The target, an HTH deoR-type domain-containing protein from unclassified Lachnospiraceae: MDTAHRRMEIISILSAKGHVTMAELAWELEVSRRTIMNDIISLSYDYPVYTKPGGGGGVFITENYKPYCNTLTQTELETLCRLYGKSGGKEKEILSRIIHKYGADKLEI

The starting design, an 89-residue minibinder: MTLEEMYEKYARLVIEEVREYLETGEGDILEIEEDEDDDDDVIFPTKNEGDVNIMGMYSRSENTLQFAVILFKDGRRFTNIQTINLDDQ

Here is the predicted structure of the unmutated complex.
Amino acid sequence: MDTAHRRMEIISILSAKGHVTMAELAWELEVSRRTIMNDIISLSYDYPVYTKPGGGGGVFITENYKPYCNTLTQTELETLCRLYGKSGGKEKEILSRIIHKYGADKLEI
Amino acid sequence: MTLEEMYEKYARLVIEEVREYLETGEGDILEIEEDEDDDDDVIFPTKNEGDVNIMGMYSRSENTLQFAVILFKDGRRFTNIQTINLDDQ
Repeated sequence: MDTAHRRMEIISILSAKGHVTMAELAWELEVSRRTIMNDIISLSYDYPVYTKPGGGGGVFITENYKPYCNTLTQTELETLCRLYGKSGGKEKEILSRIIHKYGADKLEI
Repeated sequence: MTLEEMYEKYARLVIEEVREYLETGEGDILEIEEDEDDDDDVIFPTKNEGDVNIMGMYSRSENTLQFAVILFKDGRRFTNIQTINLDDQ
């Protein structure tokens, strides 16, 4: 299982269970806790994942996250923004709505 | 304080706490978990308190620290990820 597929599997598991431990993810995906933490750190750019320390802790995804709601990948967002810049009239309005509806969670700070 | 200034503040905190943990085995601000492998070559500094979440990984063999600082401000989530080599700090 390559890195991209493993990271998507982590999101799938979190979406289904709400939260899991790093040890559970490591066991299910047959990798080390180090690999899991590296994945979670990288995922934190695009997904609302977070960790809590201690005995009731682990890896969580925000309660209102929905995996089928429709976030654009970085490449998709960049492509739509480029097309938006070239567009006019009704097309520009529609592209603006798509970008705002599906790309807003990829804010860069 | 700007978001960038907040990231710099927490980055210094993470670096200092990891160094203190490596020297003394203790830290006051971050909870630090060790890898359960026999060699204990990786540690996981974390914090989840108030408007801040920090999740990190430090590798003893590479002397590198990778971490995310996640700030919750005005109902929004802001993320900064850094990778540093502690030899350069």

The site has a helical part, where the target's hydrophobic M22, M37, I40, I41 and Y45 lie among the positive R33 and R34 and the polar N38 and S44. Beside it runs a target strand, V49 to K52, flanked by P48 and P53. The binder meets this surface mainly with its strands.

All structures and binding changes here are computed predictions, not laboratory measurements. Each mutant is made from, and compared with, the best design so far, called the incumbent.

Do the binder replacements D35W, Q66E and R77N hurt or help binding?

Result: They are predicted to hurt. Binder R77, on strand 5, hydrogen-bonds to the backbone of target S44, Y47 and V49 and rests against P48. Asparagine is probably too short to do the same. Binder Q66 also touches target I41, so the blame may be shared, while loop residue D35 has no steady contact.

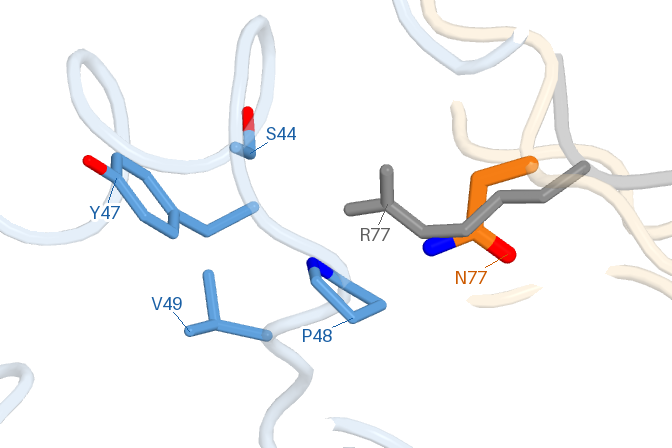
R77N, laid onto the earlier pose, with the old side chain gray, the new one orange and target S44, Y47, P48 and V49 blue. Each close-up shows one of several predicted models, with close polar atoms joined by dashes; some don't hold up in repeat predictions, and the text doesn't count them.

Are E34Y, F44L and A68F together a favourable change?

Result: No, the prediction is strongly unfavourable. Binder F44, on strand 2, covers target M22, R33 and M37, and leucine offers less surface. Binder A68, on strand 4, grazes target I41 and S44, where a ring may not fit. Binder E34 has no regular partner.

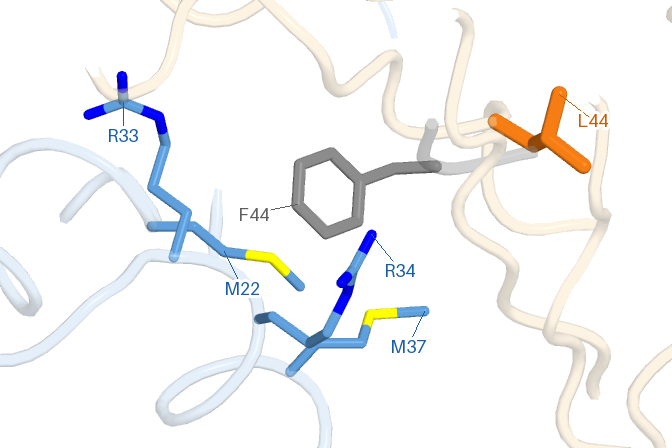
F44L beside target M22, R33, R34 and M37.

Does the mutant with E33L and N53G bind less well than the incumbent?

Result: Yes, far less well, as modelled. Binder N53, on strand 3, lies against target Y50 and hydrogen-bonds to the backbone of T51. Glycine has no side chain for either job. E33L also removes a negative charge from strand 1, near target R33.

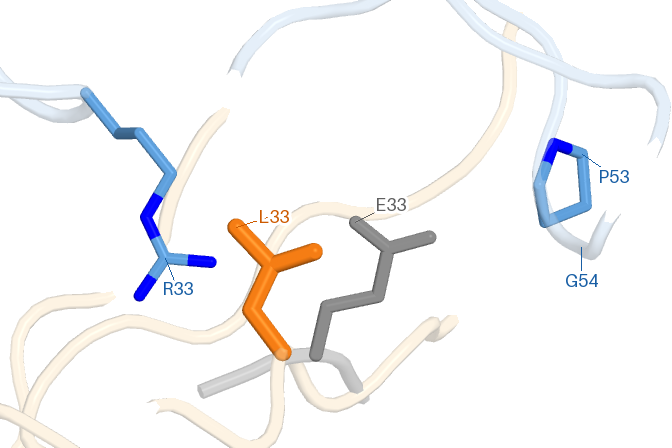
E33L near target R33, P53 and G54.

Is the mutant with M55R, A68V and R77Y better, worse or a tie?

Result: Far worse in predicted binding. Binder M55, on strand 3, nestles among target I40, I41, Y50 and T51, a largely nonpolar place where burying arginine is probably costly. Tyrosine is unlikely to reproduce the hydrogen bonds of binder R77, and valine adds bulk near target I41. These effects cannot be separated.

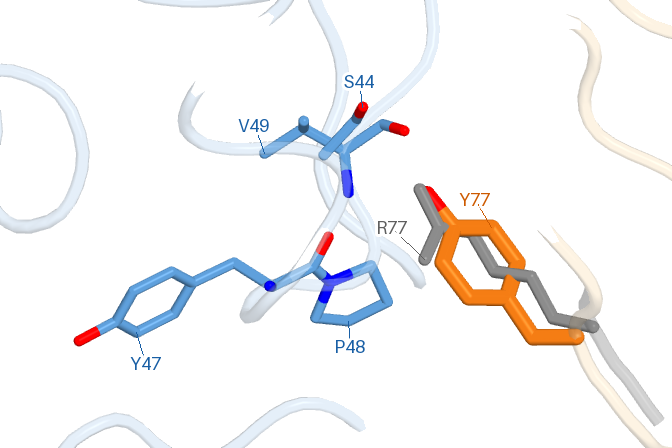
R77Y, laid onto the earlier pose, by target S44, Y47, P48 and V49.

With E33L and N53Q, is binding tightened or loosened?

Result: Loosened, by the look of the prediction. Glutamine keeps the amide of binder N53, but its extra length may misalign the bond to target T51. Since E33L accompanies both this replacement and the more damaging N53G, glutamine appears less disruptive than glycine. What E33L costs alone is unknown.

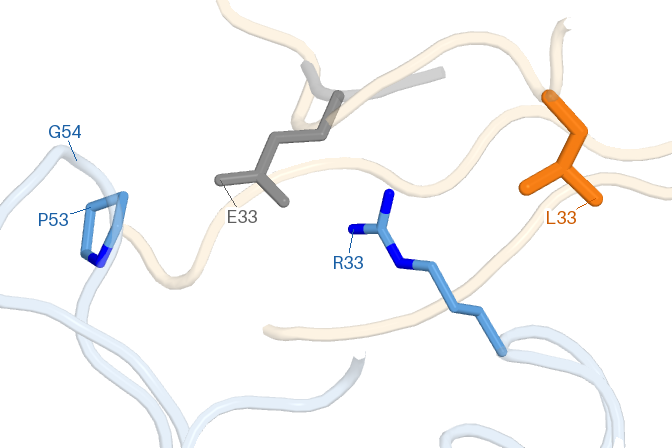
E33L, laid onto the earlier pose, near target R33, P53 and G54.

Do L3P and F44K hurt or help?

Result: They hurt predicted binding badly. Lysine exchanges the ring of binder F44 for a positive charge near target R33 and R34, which probably repel it. Binder L3 touches target I109, and proline could disturb that contact or the start of the binder's helix.

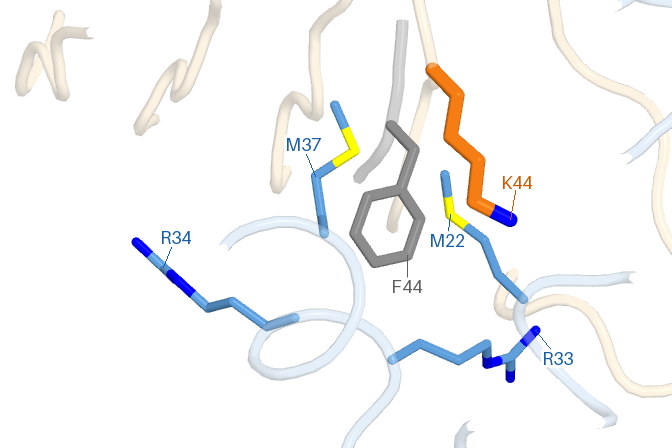
F44K beside target M22, R33, R34 and M37.

Would you call N48K with F67I a favourable change?

Result: No, it is computed to be unfavourable. Binder N48, in a loop, leans on target K52, so lysine would bring like charges together. Binder F67, on strand 4, only brushes target I41, and any effect of replacing it may come through the binder's own fold.

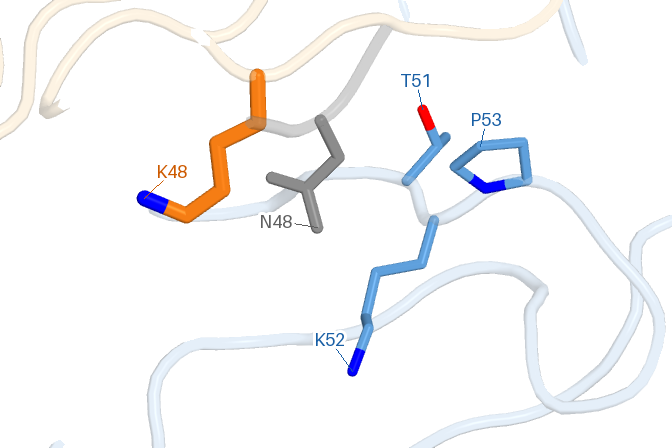
N48K, laid onto the earlier pose, by target T51, K52 and P53.

Does the mutant with T46R and F67Y bind less well than the incumbent?

Result: Yes, less well in the prediction. On binder strand 2, R46 settles against target P53, which threonine only grazes, while Y67 stays as marginal to target I41 as phenylalanine. However, the binder shifts: its V42 leaves target R34, and its R77 loses the bond to target V49. The local gain seems not to cover these losses.

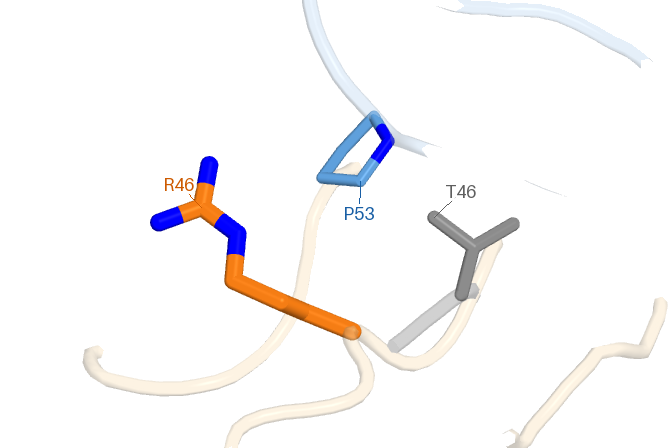
T46R beside target P53, with the old binder laid onto the new pose.

Better, worse or a tie: which describes F44Q with N48Q?

Result: Far worse, as computed. Glutamine puts a polar group where binder F44 meets two target methionines, and N48Q lengthens the side chain beside target K52. Leucine, lysine and glutamine at binder position 44 all accompany large losses, suggesting that the ring matters in this design, though none is tested alone.

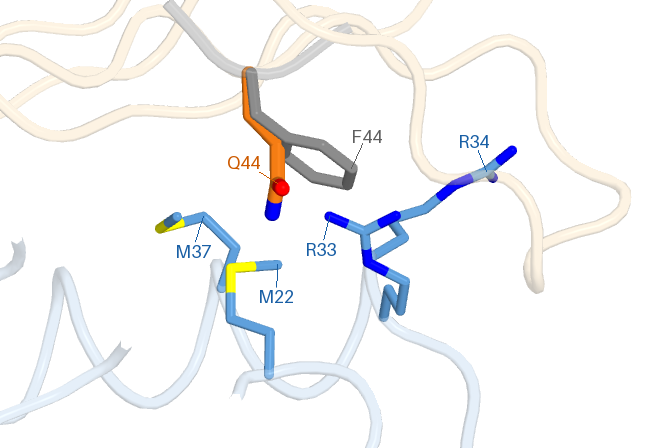
F44Q, laid onto the earlier pose, by target M22, R33, R34 and M37.

Do D41T and M57A tighten or loosen binding?

Result: They are expected to loosen it. Binder M57, on strand 3, stretches across target R34, M37 and N38, and alanine probably leaves a gap. D41T removes a negative charge on strand 2 that sits just within reach of target R34.

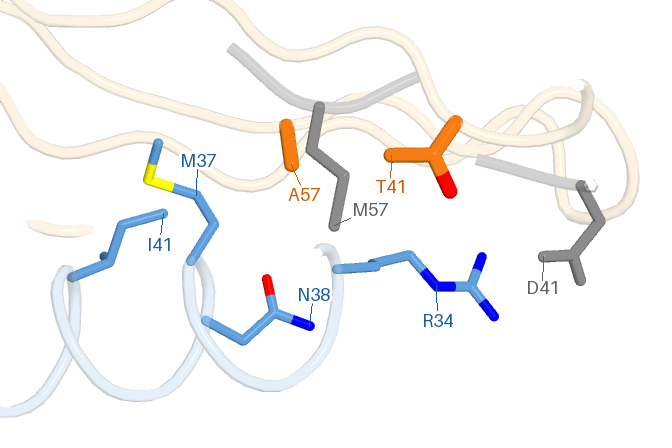
M57A and D41T with target R34, M37, N38 and I41.

Do F44Q, M57E and F78M help or hurt?

Result: They hurt greatly, by prediction. Binder F44 and M57 both cover target M37, and making both polar probably strips that cover, whatever attraction glutamate has for target R34. Binder F78, on strand 5, makes no lasting target contact.

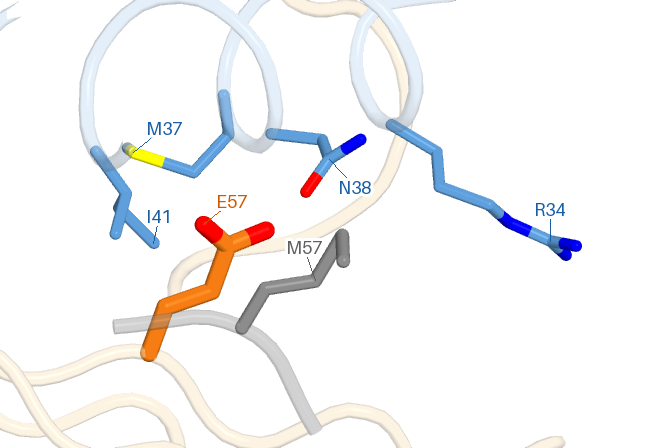
M57E, laid onto the earlier pose, by target R34, M37, N38 and I41.

Is the combination of E36Q, G56W and I70T favourable?

Result: No, it is modelled as very unfavourable. Binder G56, on strand 3, skims target M37 and I41, and tryptophan may crowd the interface or the fold. The binder also loses a loop charge near target R33 and a hydrophobic side chain near target S44 and V49. With no reliable model of the complex, the cause stays open, and the starting design remains the incumbent.

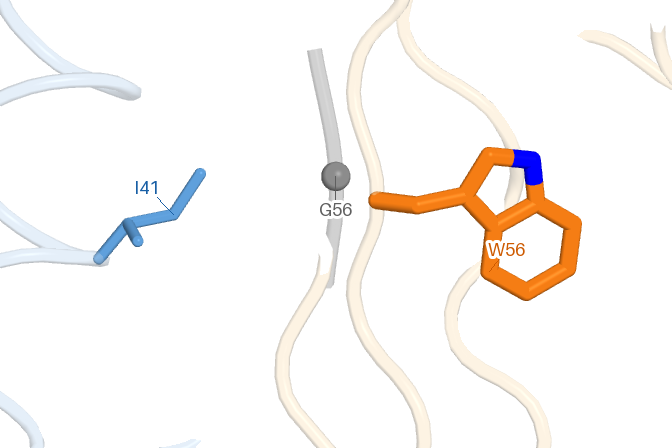
G56W, laid onto the earlier pose, near target I41.

Does the mutant with P45M and M55F bind less well than the incumbent?

Result: No, it is predicted to bind better and becomes the incumbent. Binder F55 keeps methionine's contacts with target I40, I41 and T51, gives up Y50, and adds M37 and S44. A broad, uncharged ring plausibly fills this nonpolar patch more fully. Binder position 45, on strand 2, has no steady contact before or after, though removing proline could help the strand.

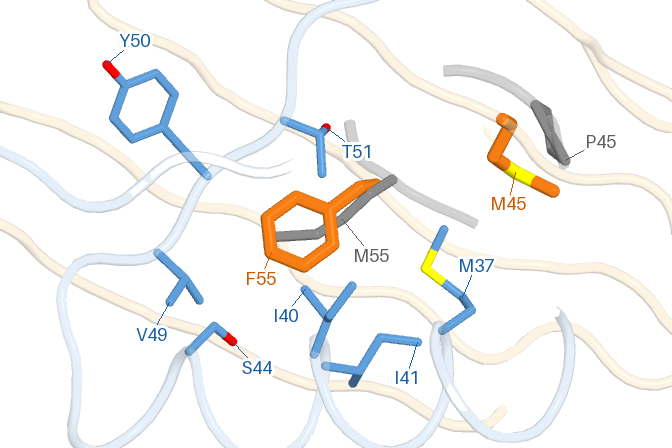
M55F and P45M with target M37, I40, I41, S44, Y50 and T51.

How would you tag D41T with M57Y: better, worse or a tie?

Result: Better in predicted binding, and both replacements carry forward. Binder Y57 still covers target R34, M37 and N38 and adds a hydrogen bond to N38. Binder D41, which in the incumbent forms a salt bridge with target R34, gives way to a threonine that touches and hydrogen-bonds to it, while binder D40 takes over the bridge.

Nearby, binder M45 gains target K52 and P53, binder V42 leaves target R34, and binder F44 leaves target M22 and R33. Because D41T also appears in the losing M57A mutant, tyrosine is the likelier source of the gain, although the backgrounds differ.

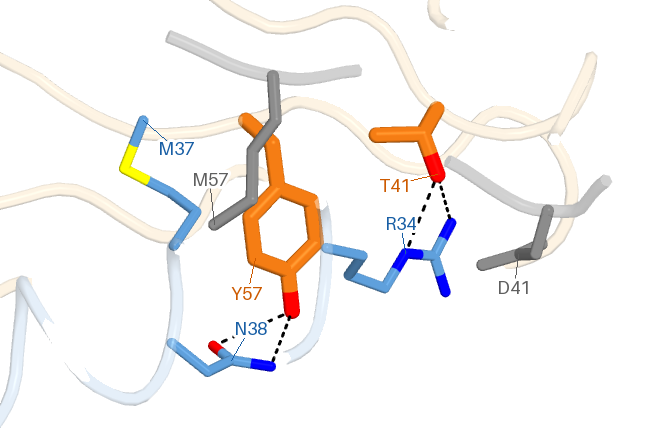
M57Y and D41T with target R34, M37 and N38.

With A68F and T79M, is binding tightened or loosened?

Result: Greatly loosened, going by the prediction. Binder T79, on strand 5, fits against target S44 and Y45 and hydrogen-bonds to the S44 backbone. Methionine lacks the hydroxyl for that bond. Enlarging binder A68 again accompanies a large loss, which suggests little room near target I41 and S44.

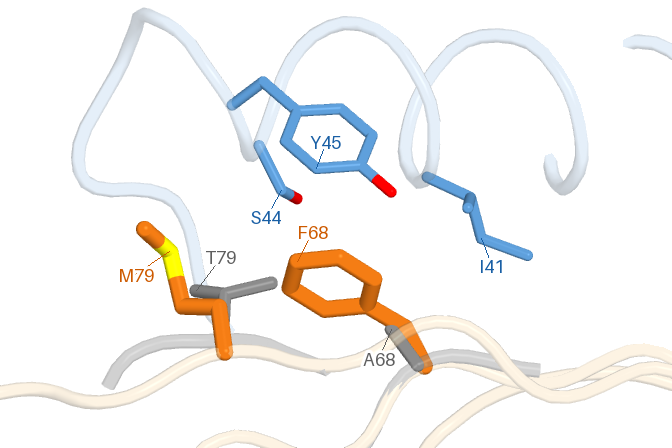
A68F and T79M with target I41, S44 and Y45.

Do D38K and I81W hurt or help?

Result: They are computed to hurt severely. Binder I81, on strand 5, sits against target I41 and Y45, where tryptophan may be too large. D38K turns a binder loop charge positive near target R34, so repulsion could also contribute.

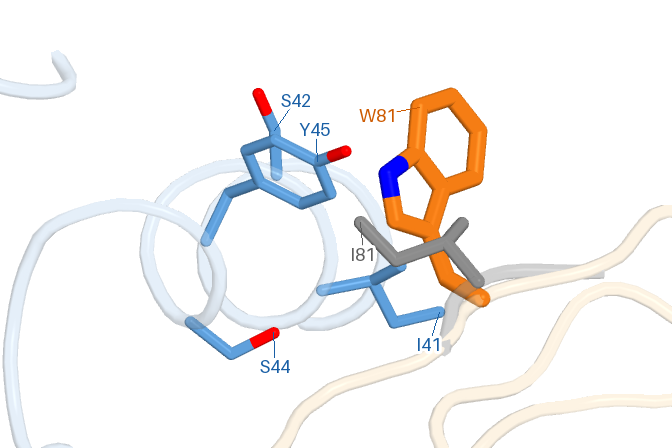
I81W, laid onto the earlier pose, by target I41, S42, S44 and Y45.

Could you say whether N53Q with R77A is favourable?

Result: No, unfavourable as modelled. Binder Q53 still touches target Y50 but loses the bond to T51. Binder A77 gives up arginine's bonds to target S44, Y47 and V49 and its contact with P48. New backbone bonds join binder A77 to target K66 and Y68, and binder G75 to target K66, but they apparently do not compensate.

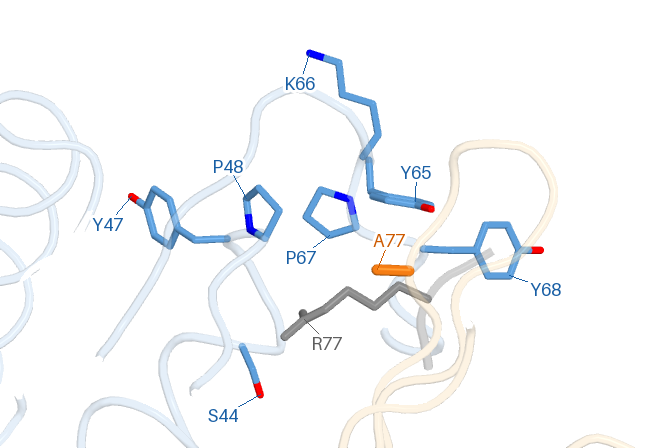
R77A with target S44, Y47, P48, Y65, K66, P67 and Y68.

Does the mutant with E17D, I43F and Q66N bind less well than the incumbent?

Result: No, its predicted binding is better, and all three replacements are kept. On binder strand 2, I43 touches only target R33, whereas F43 spans M22, R33, R34 and M37, much of the patch that binder F44 covers in the starting design. This is a plausible source of the gain, though it is not isolated. Binder position 17, in the helix, makes no steady contact either way, N66 merely grazes target I41, and binder S59 loses a hydrogen bond to target R34.

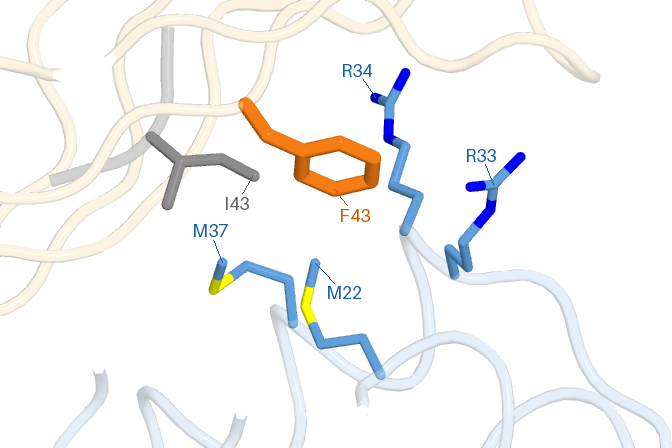
I43F beside target M22, R33, R34 and M37.

Is the mutant with L3R and T46S better, worse or a tie?

Result: About a tie in predicted binding, so the incumbent stays. Neither leucine nor arginine at binder position 3 holds a target contact in this design, and serine at 46, like threonine, only brushes target P53. Binder M45 trades target K52 for M22 and T51, with no evident net effect.

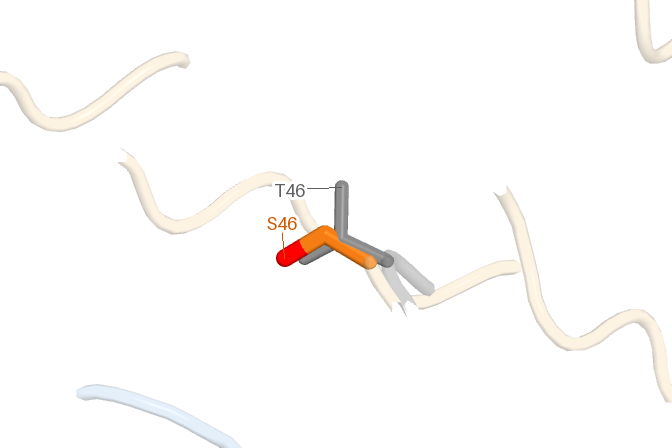
T46S, with no target residue close enough to be drawn.

The best design overall carries E17D, D41T, I43F, P45M, M55F, M57Y and Q66N. It is predicted to bind far better than the start, with a confidently modelled interface.

Its sequence: MTLEEMYEKYARLVIEDVREYLETGEGDILEIEEDEDDDDTVFFMTKNEGDVNIFGYYSRSENTLNFAVILFKDGRRFTNIQTINLDDQ

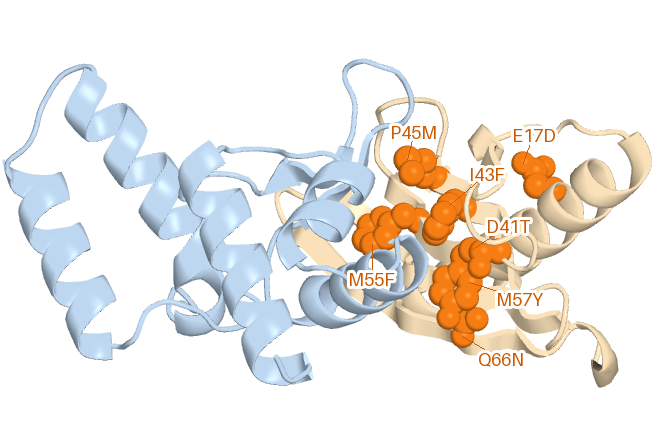
The final complex, with the target pale blue, the binder pale orange and the side chains that differ from the start as orange spheres.

Against this target, the predictions favour aromatic side chains around target M37. Binder F43 extends toward target M22 and R33, binder F55 toward target I40 and I41, and binder Y57 adds a hydrogen bond to target N38. Binder I81 continues the hydrophobic cover over target I41 and Y45. Since replacements always come in groups, these individual roles are inferred.

The predictions also favour polar side chains with the reach to bond to the target's backbone: binder N53 to target T51, binder T79 to target S44, and binder R77 to target S44, Y47 and V49. Acidic loops answer the target's positive charges, with binder D35 and D37 at target R33, binder D40 and E62 at target R34 alongside the hydrogen-bonding T41, and binder E49 at target K52.

They disfavour lysine near those positive residues, charged or small side chains in place of the hydrophobic cover, extra bulk at binder positions 56, 68 and 81, and replacements that give up the hydrogen bonds at binder positions 53, 77 and 79.